Designing a minibinder against a DinB family protein

This site on a DinB family protein posed a mixed chemical problem. Its loops presented tryptophan, leucine and methionine, while the neighbouring helices carried acids and arginines. A binder had to cover the greasy groups without stranding the nearby charges away from water.

Target sequence: MNDPLAQMFRYNAWANATLLAACRDVPGDRLDIVPGGTFGSIRDTLLHFIGSQDAYLSHLAGGGPDLDRWWRDSWMGLDVLSERATASSARLVEAAESLETDADVTFGQEYGERIRARKSALLVQALQHATEHREQICATLTHLGIQPPDLSGWAWGEATGAVEELES

Starting sequence of the 79-residue binder: MLVYENENGIKVYEKTRIEEDEDGEEVEVAVKVAISPNGNVAEVQQVGDGEYEPVPVDEDKEDAQAKVAKEVIKEAKEE

This is the structural model for those sequences.
Amino acid sequence: MNDPLAQMFRYNAWANATLLAACRDVPGDRLDIVPGGTFGSIRDTLLHFIGSQDAYLSHLAGGGPDLDRWWRDSWMGLDVLSERATASSARLVEAAESLETDADVTFGQEYGERIRARKSALLVQALQHATEHREQICATLTHLGIQPPDLSGWAWGEATGAVEELES
Amino acid sequence: MLVYENENGIKVYEKTRIEEDEDGEEVEVAVKVAISPNGNVAEVQQVGDGEYEPVPVDEDKEDAQAKVAKEVIKEAKEE
């Protein structure tokens, strides 16, 4: 099953795991430094964009009770966050794999709104939102003098065998 | 130990962690950890019958809070 849309979310899952692994080597007090002009600290940015994956999954399913509203900002350590990221990233891959008809969904009643969105637009948002925040974290790491991981699509392709440098 | 579950599948487990009191003595503290069907966890406190709110993460207790959160994730997976 070689679905190009699902491959984009396999990249997303790989990039999340790679960044979280790199963050384990960051001294804890550096996770809380807030450079000017950013979303916030690395800790806050990780919570925000990983937690948003659950929100986009809920929107794709047509909404429902906001099961994670009160816990979205609860930092229980990188291991717990990594398990959350692995699970929500895998569910995004499944959502991409199972998309048969690019239909609209309606959601937002859980926060007093009524929004109609095309499923592909929600998938674009999920992918782009995570990419934006991962790069903000990488920029913060650079600012702190820490070498960020290579999260390029090329690095992913080499890591997964989709890209290979040939001999001769 | 599972002590609460609501109609949306949110579960609350009671766990114990070790803390130091104001005098530096180790005490056992009963805490509650909520987990959603998506696997998201937080330490919570009961504010009413069937009502829970997140307990803020305390920098001095972060590792202990993370440890009990991991235990709840394991227990919820085994169900």
């Amino acid at each position: 099953m070689n679905d190009p849309l699902a491959q984009m979310f396999r990249y997303n899952a790989w990039a999340n795991a790679t960044l979280l692994a790199a963050c384990r080597d960051v001294p804890g007090d550096r996770l809380d430094i807030v450079p000017g002009g950013t979303f916030g600290s690395i800790r806050d940015t990780l919570l925000h964009f990983i937690g948003s994956q659950d929100a986009y999954l809920s929107h794709l399913a047509g909404g429902g009770p906001d099961l994670d509203r009160w816990w979205r900002d609860s930092w229980m350590g990188l291991d717990v966050l990594s398990e959350r990221a692995t699970a929500s990233s895998a569910r995004l891959v499944e959502a991409a794999e199972s998309l048969e008809t690019d239909a609209d969904v309606t959601f937002g009643q859980e926060y007093g709104e009524r929004i109609r969105a095309r499923k592909s637009a929600l998938l674009v948002q999920a992918l782009q939102h995570a990419t934006e925040h991962r790069e903000q974290i990488c920029a913060t790491l650079t600012h702190l003098g820490i070498q960020p991981p290579d999260l390029s699509g090329w690095a992913w392709g080499e890591a997964t065998g989709a890209v290979e440098e040939l001999e001769s | 130990m599972l002590v609460y579950e609501n109609e949306n599948g949110i579960k609350v487990y009671e766990k114990t962690r070790i803390e130091e009191d104001e005098d530096g003595e180790e005490v056992e503290v009963a805490v509650k950890v909520a987990i959603s069907p998506n696997g998201n966890v937080a330490e919570v406190q009961q504010v009413g019958d069937g009502e829970y709110e997140p307990v803020p993460v305390d920098e001095d207790k972060e590792d202990a809070q993370a440890k009990v959160a991991k235990e709840v994730i394991k227990e919820a997976k085994e169900e």

All structures and outcomes here were computed, and none was confirmed by experiment.

Step 1 made p.Val57His in a binder loop, where valine rested against target Trp75. With this mutation, the binder was predicted to grip far more tightly than the starting design, and it became the working design. Histidine kept the tryptophan contact and reached target Arg43, while contacts formed elsewhere with target Trp70 and Met76. Its flat ring probably suited the indole better than a small branched side chain did.

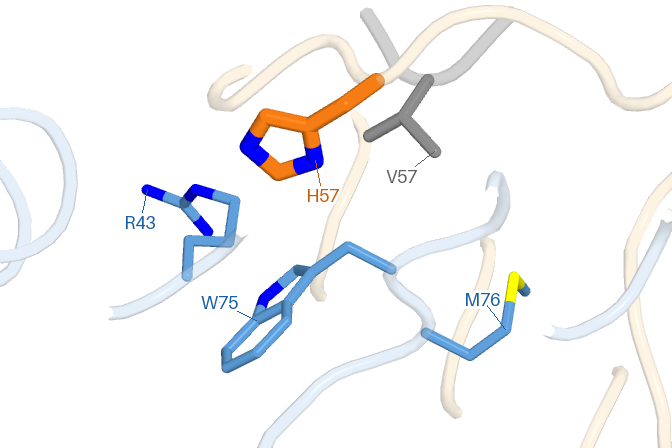
The p.Val57His site, with the old side chain in gray, the new one in orange, and target Arg43, Trp75 and Met76 in blue. These views use one predicted model apiece and draw its polar contacts as dashes; some don't hold up in repeat predictions, and the text doesn't count them.

Step 2 made p.Ser36Asp in strand 3, where serine hydrogen-bonded to target Asp66 and touched target Trp71. The modelled interface weakened, and the mutation was dropped. Aspartate lay against target Leu67 without that hydrogen bond, plausibly because it could not donate one and was repelled by the acidic loop.

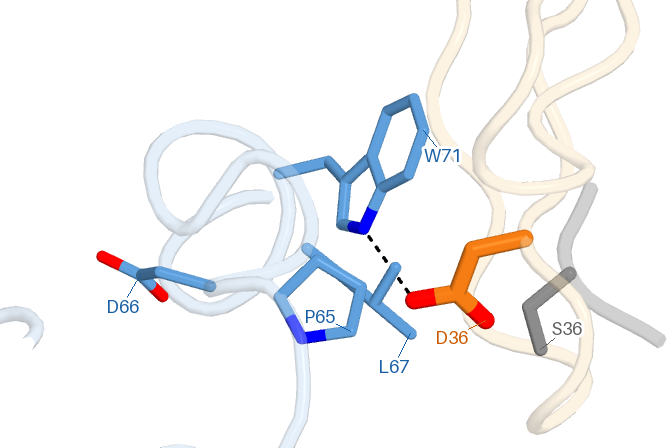
The p.Ser36Asp site beside target Pro65, Asp66, Leu67 and Trp71.

Step 3 made p.Asn40Thr in strand 4, where asparagine hydrogen-bonded to target Asp54 and Asp66 and lay against target Trp71 and Arg84. The mutation severely compromised predicted affinity and was discarded. No reliable binding arrangement emerged, suggesting that the shorter threonine could not reproduce the amide's bonds.

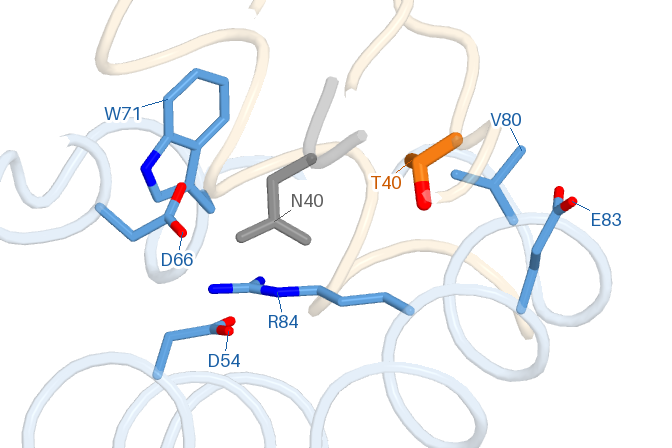
The p.Asn40Thr variant laid onto the earlier pose, with target Asp54, Asp66, Trp71 and Arg84.

Step 4 combined p.Ser36Asp, p.Val41Ile and p.Lys77Leu. The serine bonded to target Asp66, the valine grazed target Trp71, Met76 and Val80, and the lysine, on the binder's helix, paired with target Glu83. Afterwards the binder was expected to bind far more loosely, so none was kept. Aspartate now bonded to target Trp71, isoleucine remained marginal, and leucine found no lasting partner. Losing the salt bridge may have compounded the aspartate's cost.

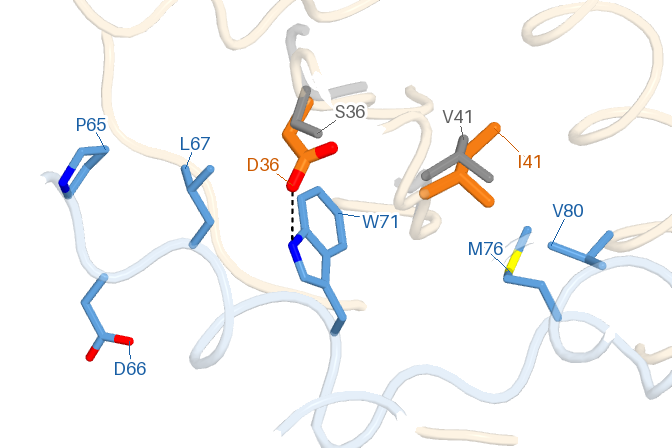
The p.Ser36Asp and p.Val41Ile sites with target Asp66, Leu67, Trp71, Met76 and Val80.

Step 5 combined p.Ser36Asn, p.Gly39Ile and p.Glu53Lys. Of the old residues, only the serine had steady partners, target Asp66 and Trp71. Grafting these onto the working design improved its predicted grip, and all three were carried forward. Asparagine hydrogen-bonded to target Asp68 and the backbone of target Leu67, isoleucine leaned on target Arg84, and lysine made no steady contact. The neutral amide and added hydrocarbon could both have helped, but this step did not separate them.

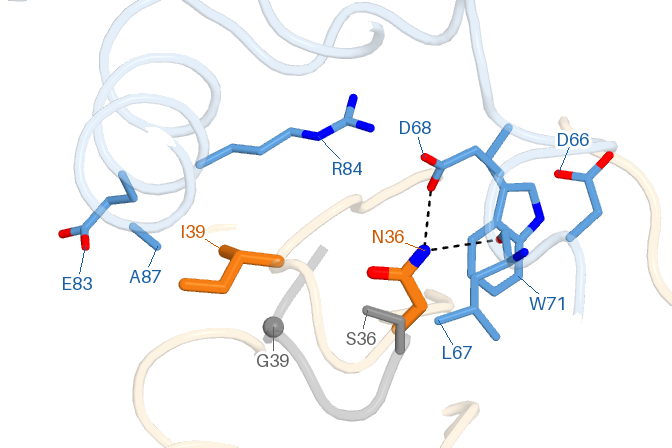
The p.Ser36Asn and p.Gly39Ile sites with target Leu67, Asp68, Trp71 and Arg84.

Step 6 made p.Ile35Val in strand 3, where isoleucine only brushed target Trp71. The binder was predicted to grip more loosely than the working design, which stayed unchanged. Valine brushed the same residue, so its direct contacts did not explain the loss.

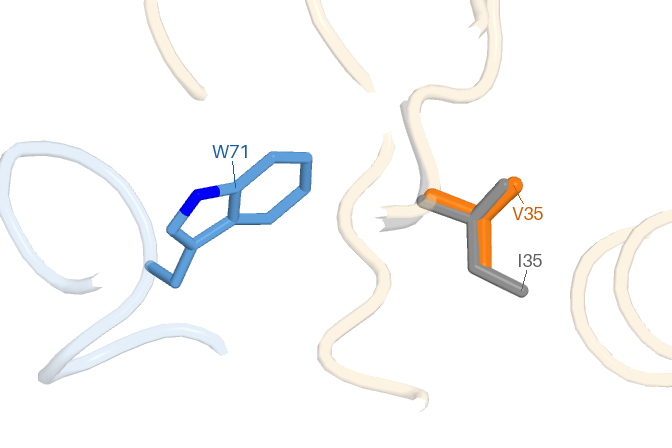
The p.Ile35Val site near target Trp71.

Step 7 made p.Ile10Asn in strand 2, where isoleucine sat against target Trp71. The modelled interface weakened greatly, and isoleucine was retained. Asparagine left the tryptophan and merely skimmed target Asp66, probably depriving the indole of nonpolar cover.

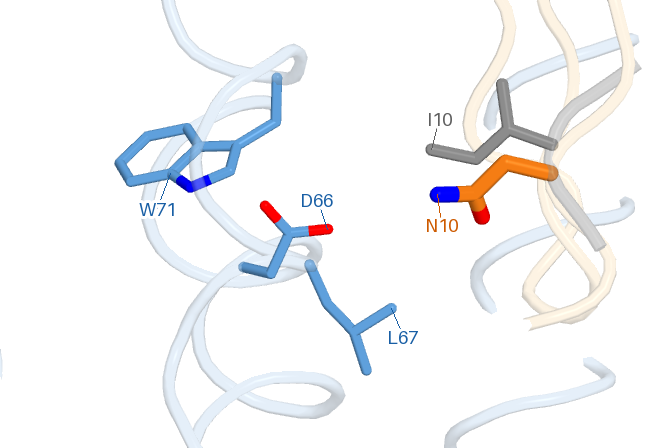
The p.Ile10Asn site with target Asp66, Leu67 and Trp71.

Step 8 made p.Asn40Pro, replacing an amide that by then bonded to target Asp68 and touched target Trp71 and Arg84. The mutation sharply reduced predicted affinity and was set aside. The binder could not be placed with confidence. Proline lacks hydrogen-bond donors and may also have distorted the strand.

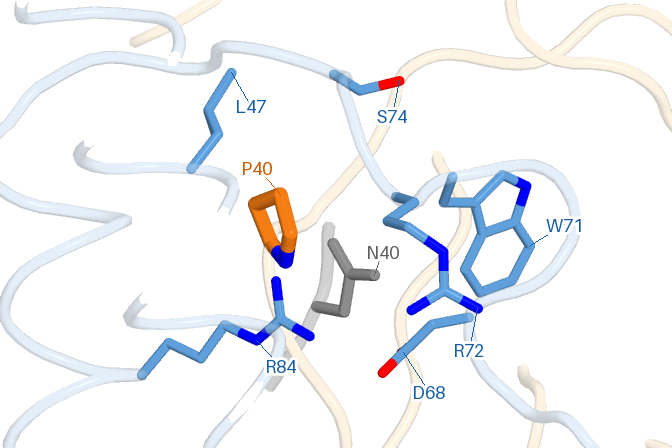
The p.Asn40Pro variant laid onto the earlier pose, with target Asp68, Trp71 and Arg84.

Step 9 combined p.Val44Trp, p.Pro54Arg and p.Ala69Glu. The valine touched target Trp71, the proline target Trp70 and Trp71, and the alanine target Met76. The resulting binder was expected to bind far more loosely and was abandoned. No dependable complex was found. Bulk and charge probably suited this greasy patch poorly, though no single mutation could be blamed.

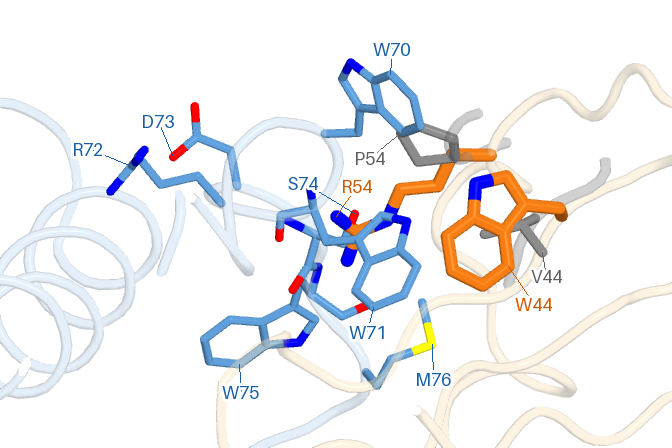
The variant with p.Val44Trp and p.Pro54Arg laid onto the earlier pose, with target Trp70, Trp71, Trp75 and Met76.

Step 10 made p.Ile39Gln in strand 4, where isoleucine leaned on target Arg84. Adding it to the working design loosened the predicted grip, so isoleucine stayed. Glutamine hydrogen-bonded to target Glu83 instead, which apparently did not repay the lost packing on arginine.

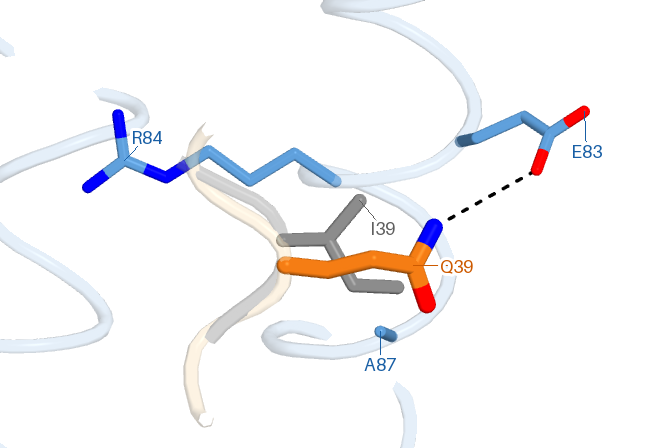
The p.Ile39Gln site with target Glu83, Arg84 and Ala87.

Step 11 made p.Lys70Leu in the helix, where lysine formed a salt bridge with target Asp79. The binder was predicted to grip more tightly and became the working design. Leucine lay against target Asp79 and Val80. Covering the valine may have been worth more than an ion pair competing with water.

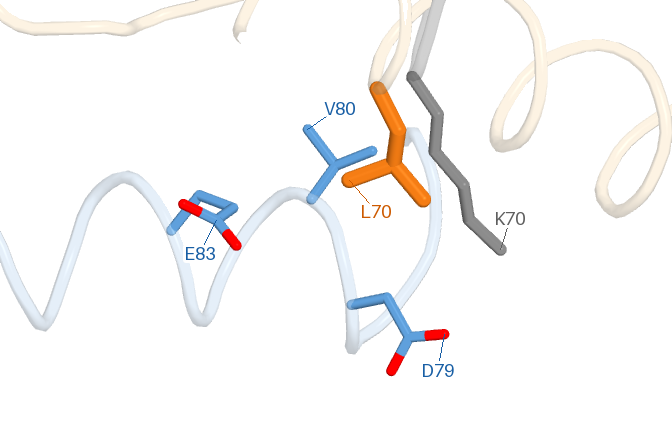
The p.Lys70Leu site with target Asp79, Val80 and Glu83.

Step 12 made p.Gln65Met in the helix, where glutamine touched target Met76. The modelled interface weakened, and glutamine was kept. Methionine touched the same partner, leaving no local explanation, although binder Asn36 traded its bonds to target Leu67 and Asp68 for bonding to target Asp66.

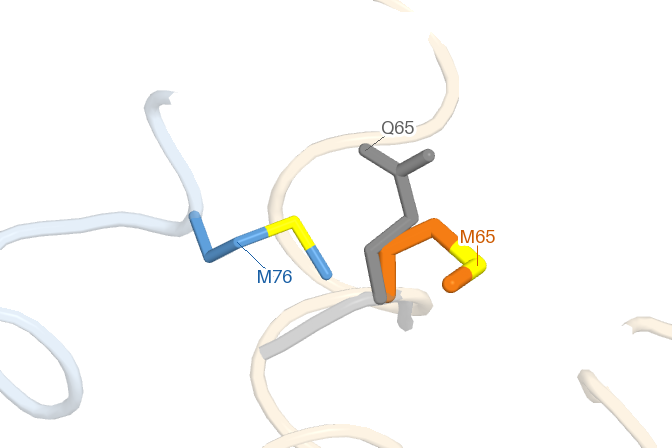
The p.Gln65Met site beside target Met76.

Step 13 combined p.Asn38Ser, p.Glu43Val and p.Leu70Met. The asparagine touched target Asp54 and bonded to target Arg91, the glutamate grazed target Met76, and the leucine covered target Asp79 and Val80. Together the mutations badly compromised predicted affinity and were dropped. Serine kept only the arginine bond, valine remained peripheral, and methionine additionally reached target Glu83. Binder Asn36 and Asn40 lost bonds to the target loop, a possible cause that could not be traced to one mutation.

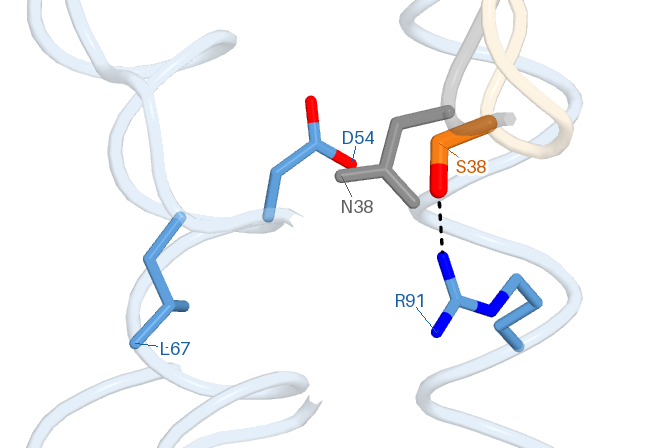
The p.Asn38Ser site with target Asp54, Leu67 and Arg91.

Step 14 combined p.Asn8His, p.Asn40Glu and p.Ile73Asn. Binder Asn8 touched target Pro65, binder Asn40 bonded to target Asp68 and Trp71, and the isoleucine touched target Glu83. Afterwards the binder was expected to bind far more loosely, and the working design stood. No trustworthy placement emerged. Repulsion between glutamate and target Asp68 was a plausible contributor, but was not tested alone.

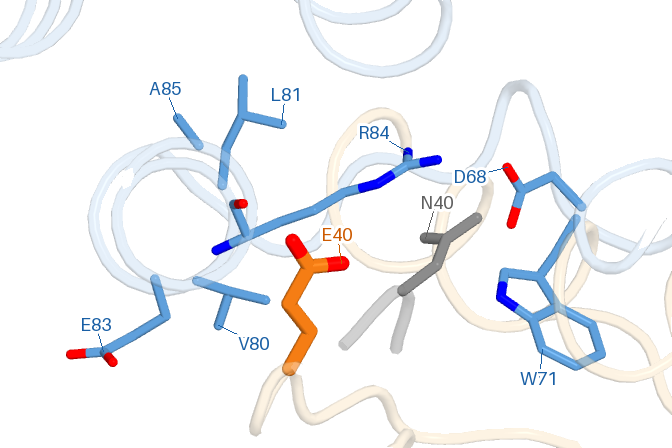
The variant with p.Asn40Glu laid onto the earlier pose, with target Asp68, Trp71, Glu83 and Arg84.

Step 15 made p.Ile35Thr, again at the isoleucine that brushed target Trp71. Grafting it on greatly loosened the predicted grip, and it was discarded. The binder's position became uncertain. Together with the valine result, this suggested that a large nonpolar residue here supported the binder's own fold.

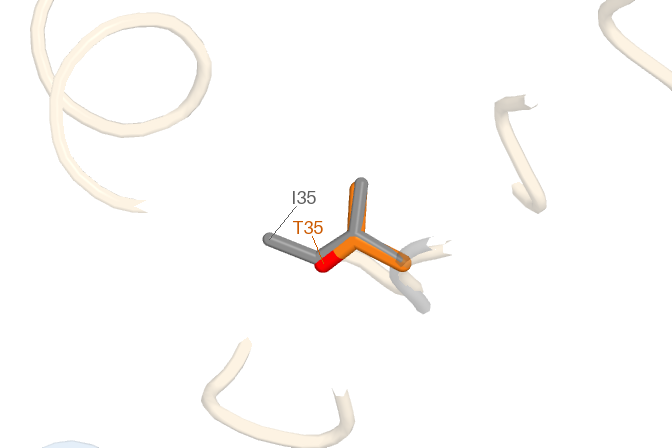
The p.Ile35Thr variant laid onto the earlier pose, with no target residue close enough to draw.

Step 16 made p.Ile39Glu, replacing the isoleucine against target Arg84. The binder was predicted to hold more loosely than the working design and was not kept. Glutamate sat near target Glu83 rather than pairing with the arginine, probably adding repulsion to lost packing.

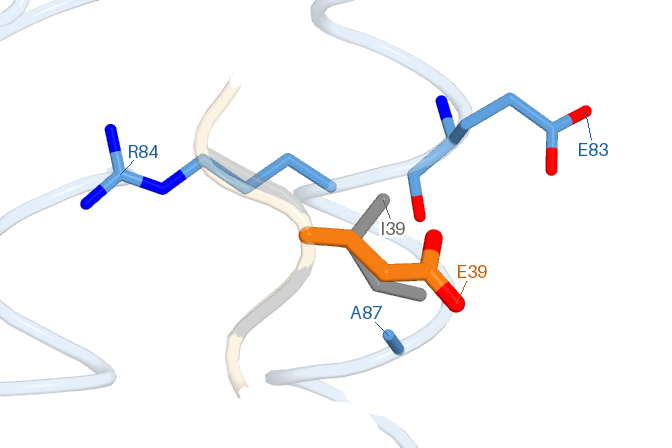
The p.Ile39Glu site with target Glu83, Arg84 and Ala87.

Step 17 made p.Ile39His at the same contact with target Arg84. The modelled interface weakened, and isoleucine remained. Histidine found no consistent partner. As with glutamine and glutamate, giving up the arginine contact seemed the likely cost.

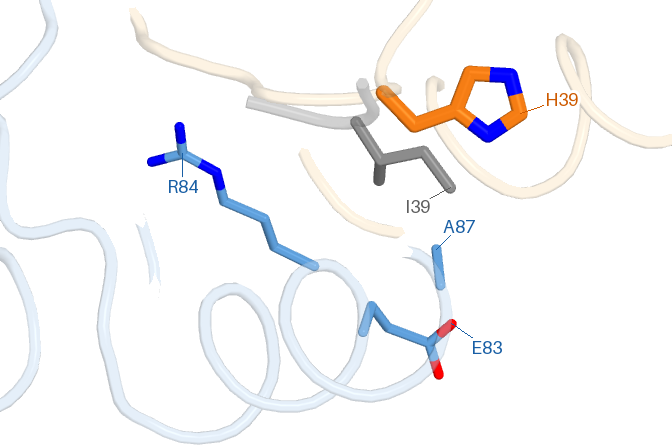
The p.Ile39His site with target Glu83, Arg84 and Ala87.

The best design carried p.Ser36Asn, p.Gly39Ile, p.Glu53Lys, p.Val57His and p.Lys70Leu. It had a confidently modelled interface and was predicted to bind far better than the starting design.

Final sequence: MLVYENENGIKVYEKTRIEEDEDGEEVEVAVKVAINPNINVAEVQQVGDGEYKPVPHDEDKEDAQAKVALEVIKEAKEE

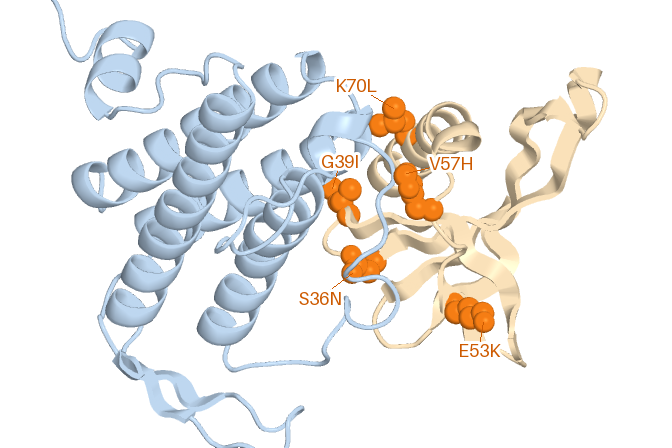
The whole final complex, with the target in pale blue, the binder in pale orange, and side chains that differ from the start as orange spheres.

The predictions favored nonpolar cover for target Trp70 and Trp71, supplied by binder Ile10, Ala34, Ala42 and Pro54, and a histidine ring at binder position 57 against target Trp75. Beside target Asp68 they favored neutral amides, binder Asn36 and especially Asn40. Along the target's helix they preferred aliphatic side chains, with binder Ile39 on target Arg84 and binder Leu70 on target Asp79 and Val80. Salt bridges from binder Glu62 to target Arg43 and binder Lys77 to target Glu83 persisted, though neither was tested alone. The predictions argued against acids at binder positions 36 and 39, polar replacements at 10 and 39, smaller residues at 35, methionine at 65, and every variant tried that replaced binder Asn40.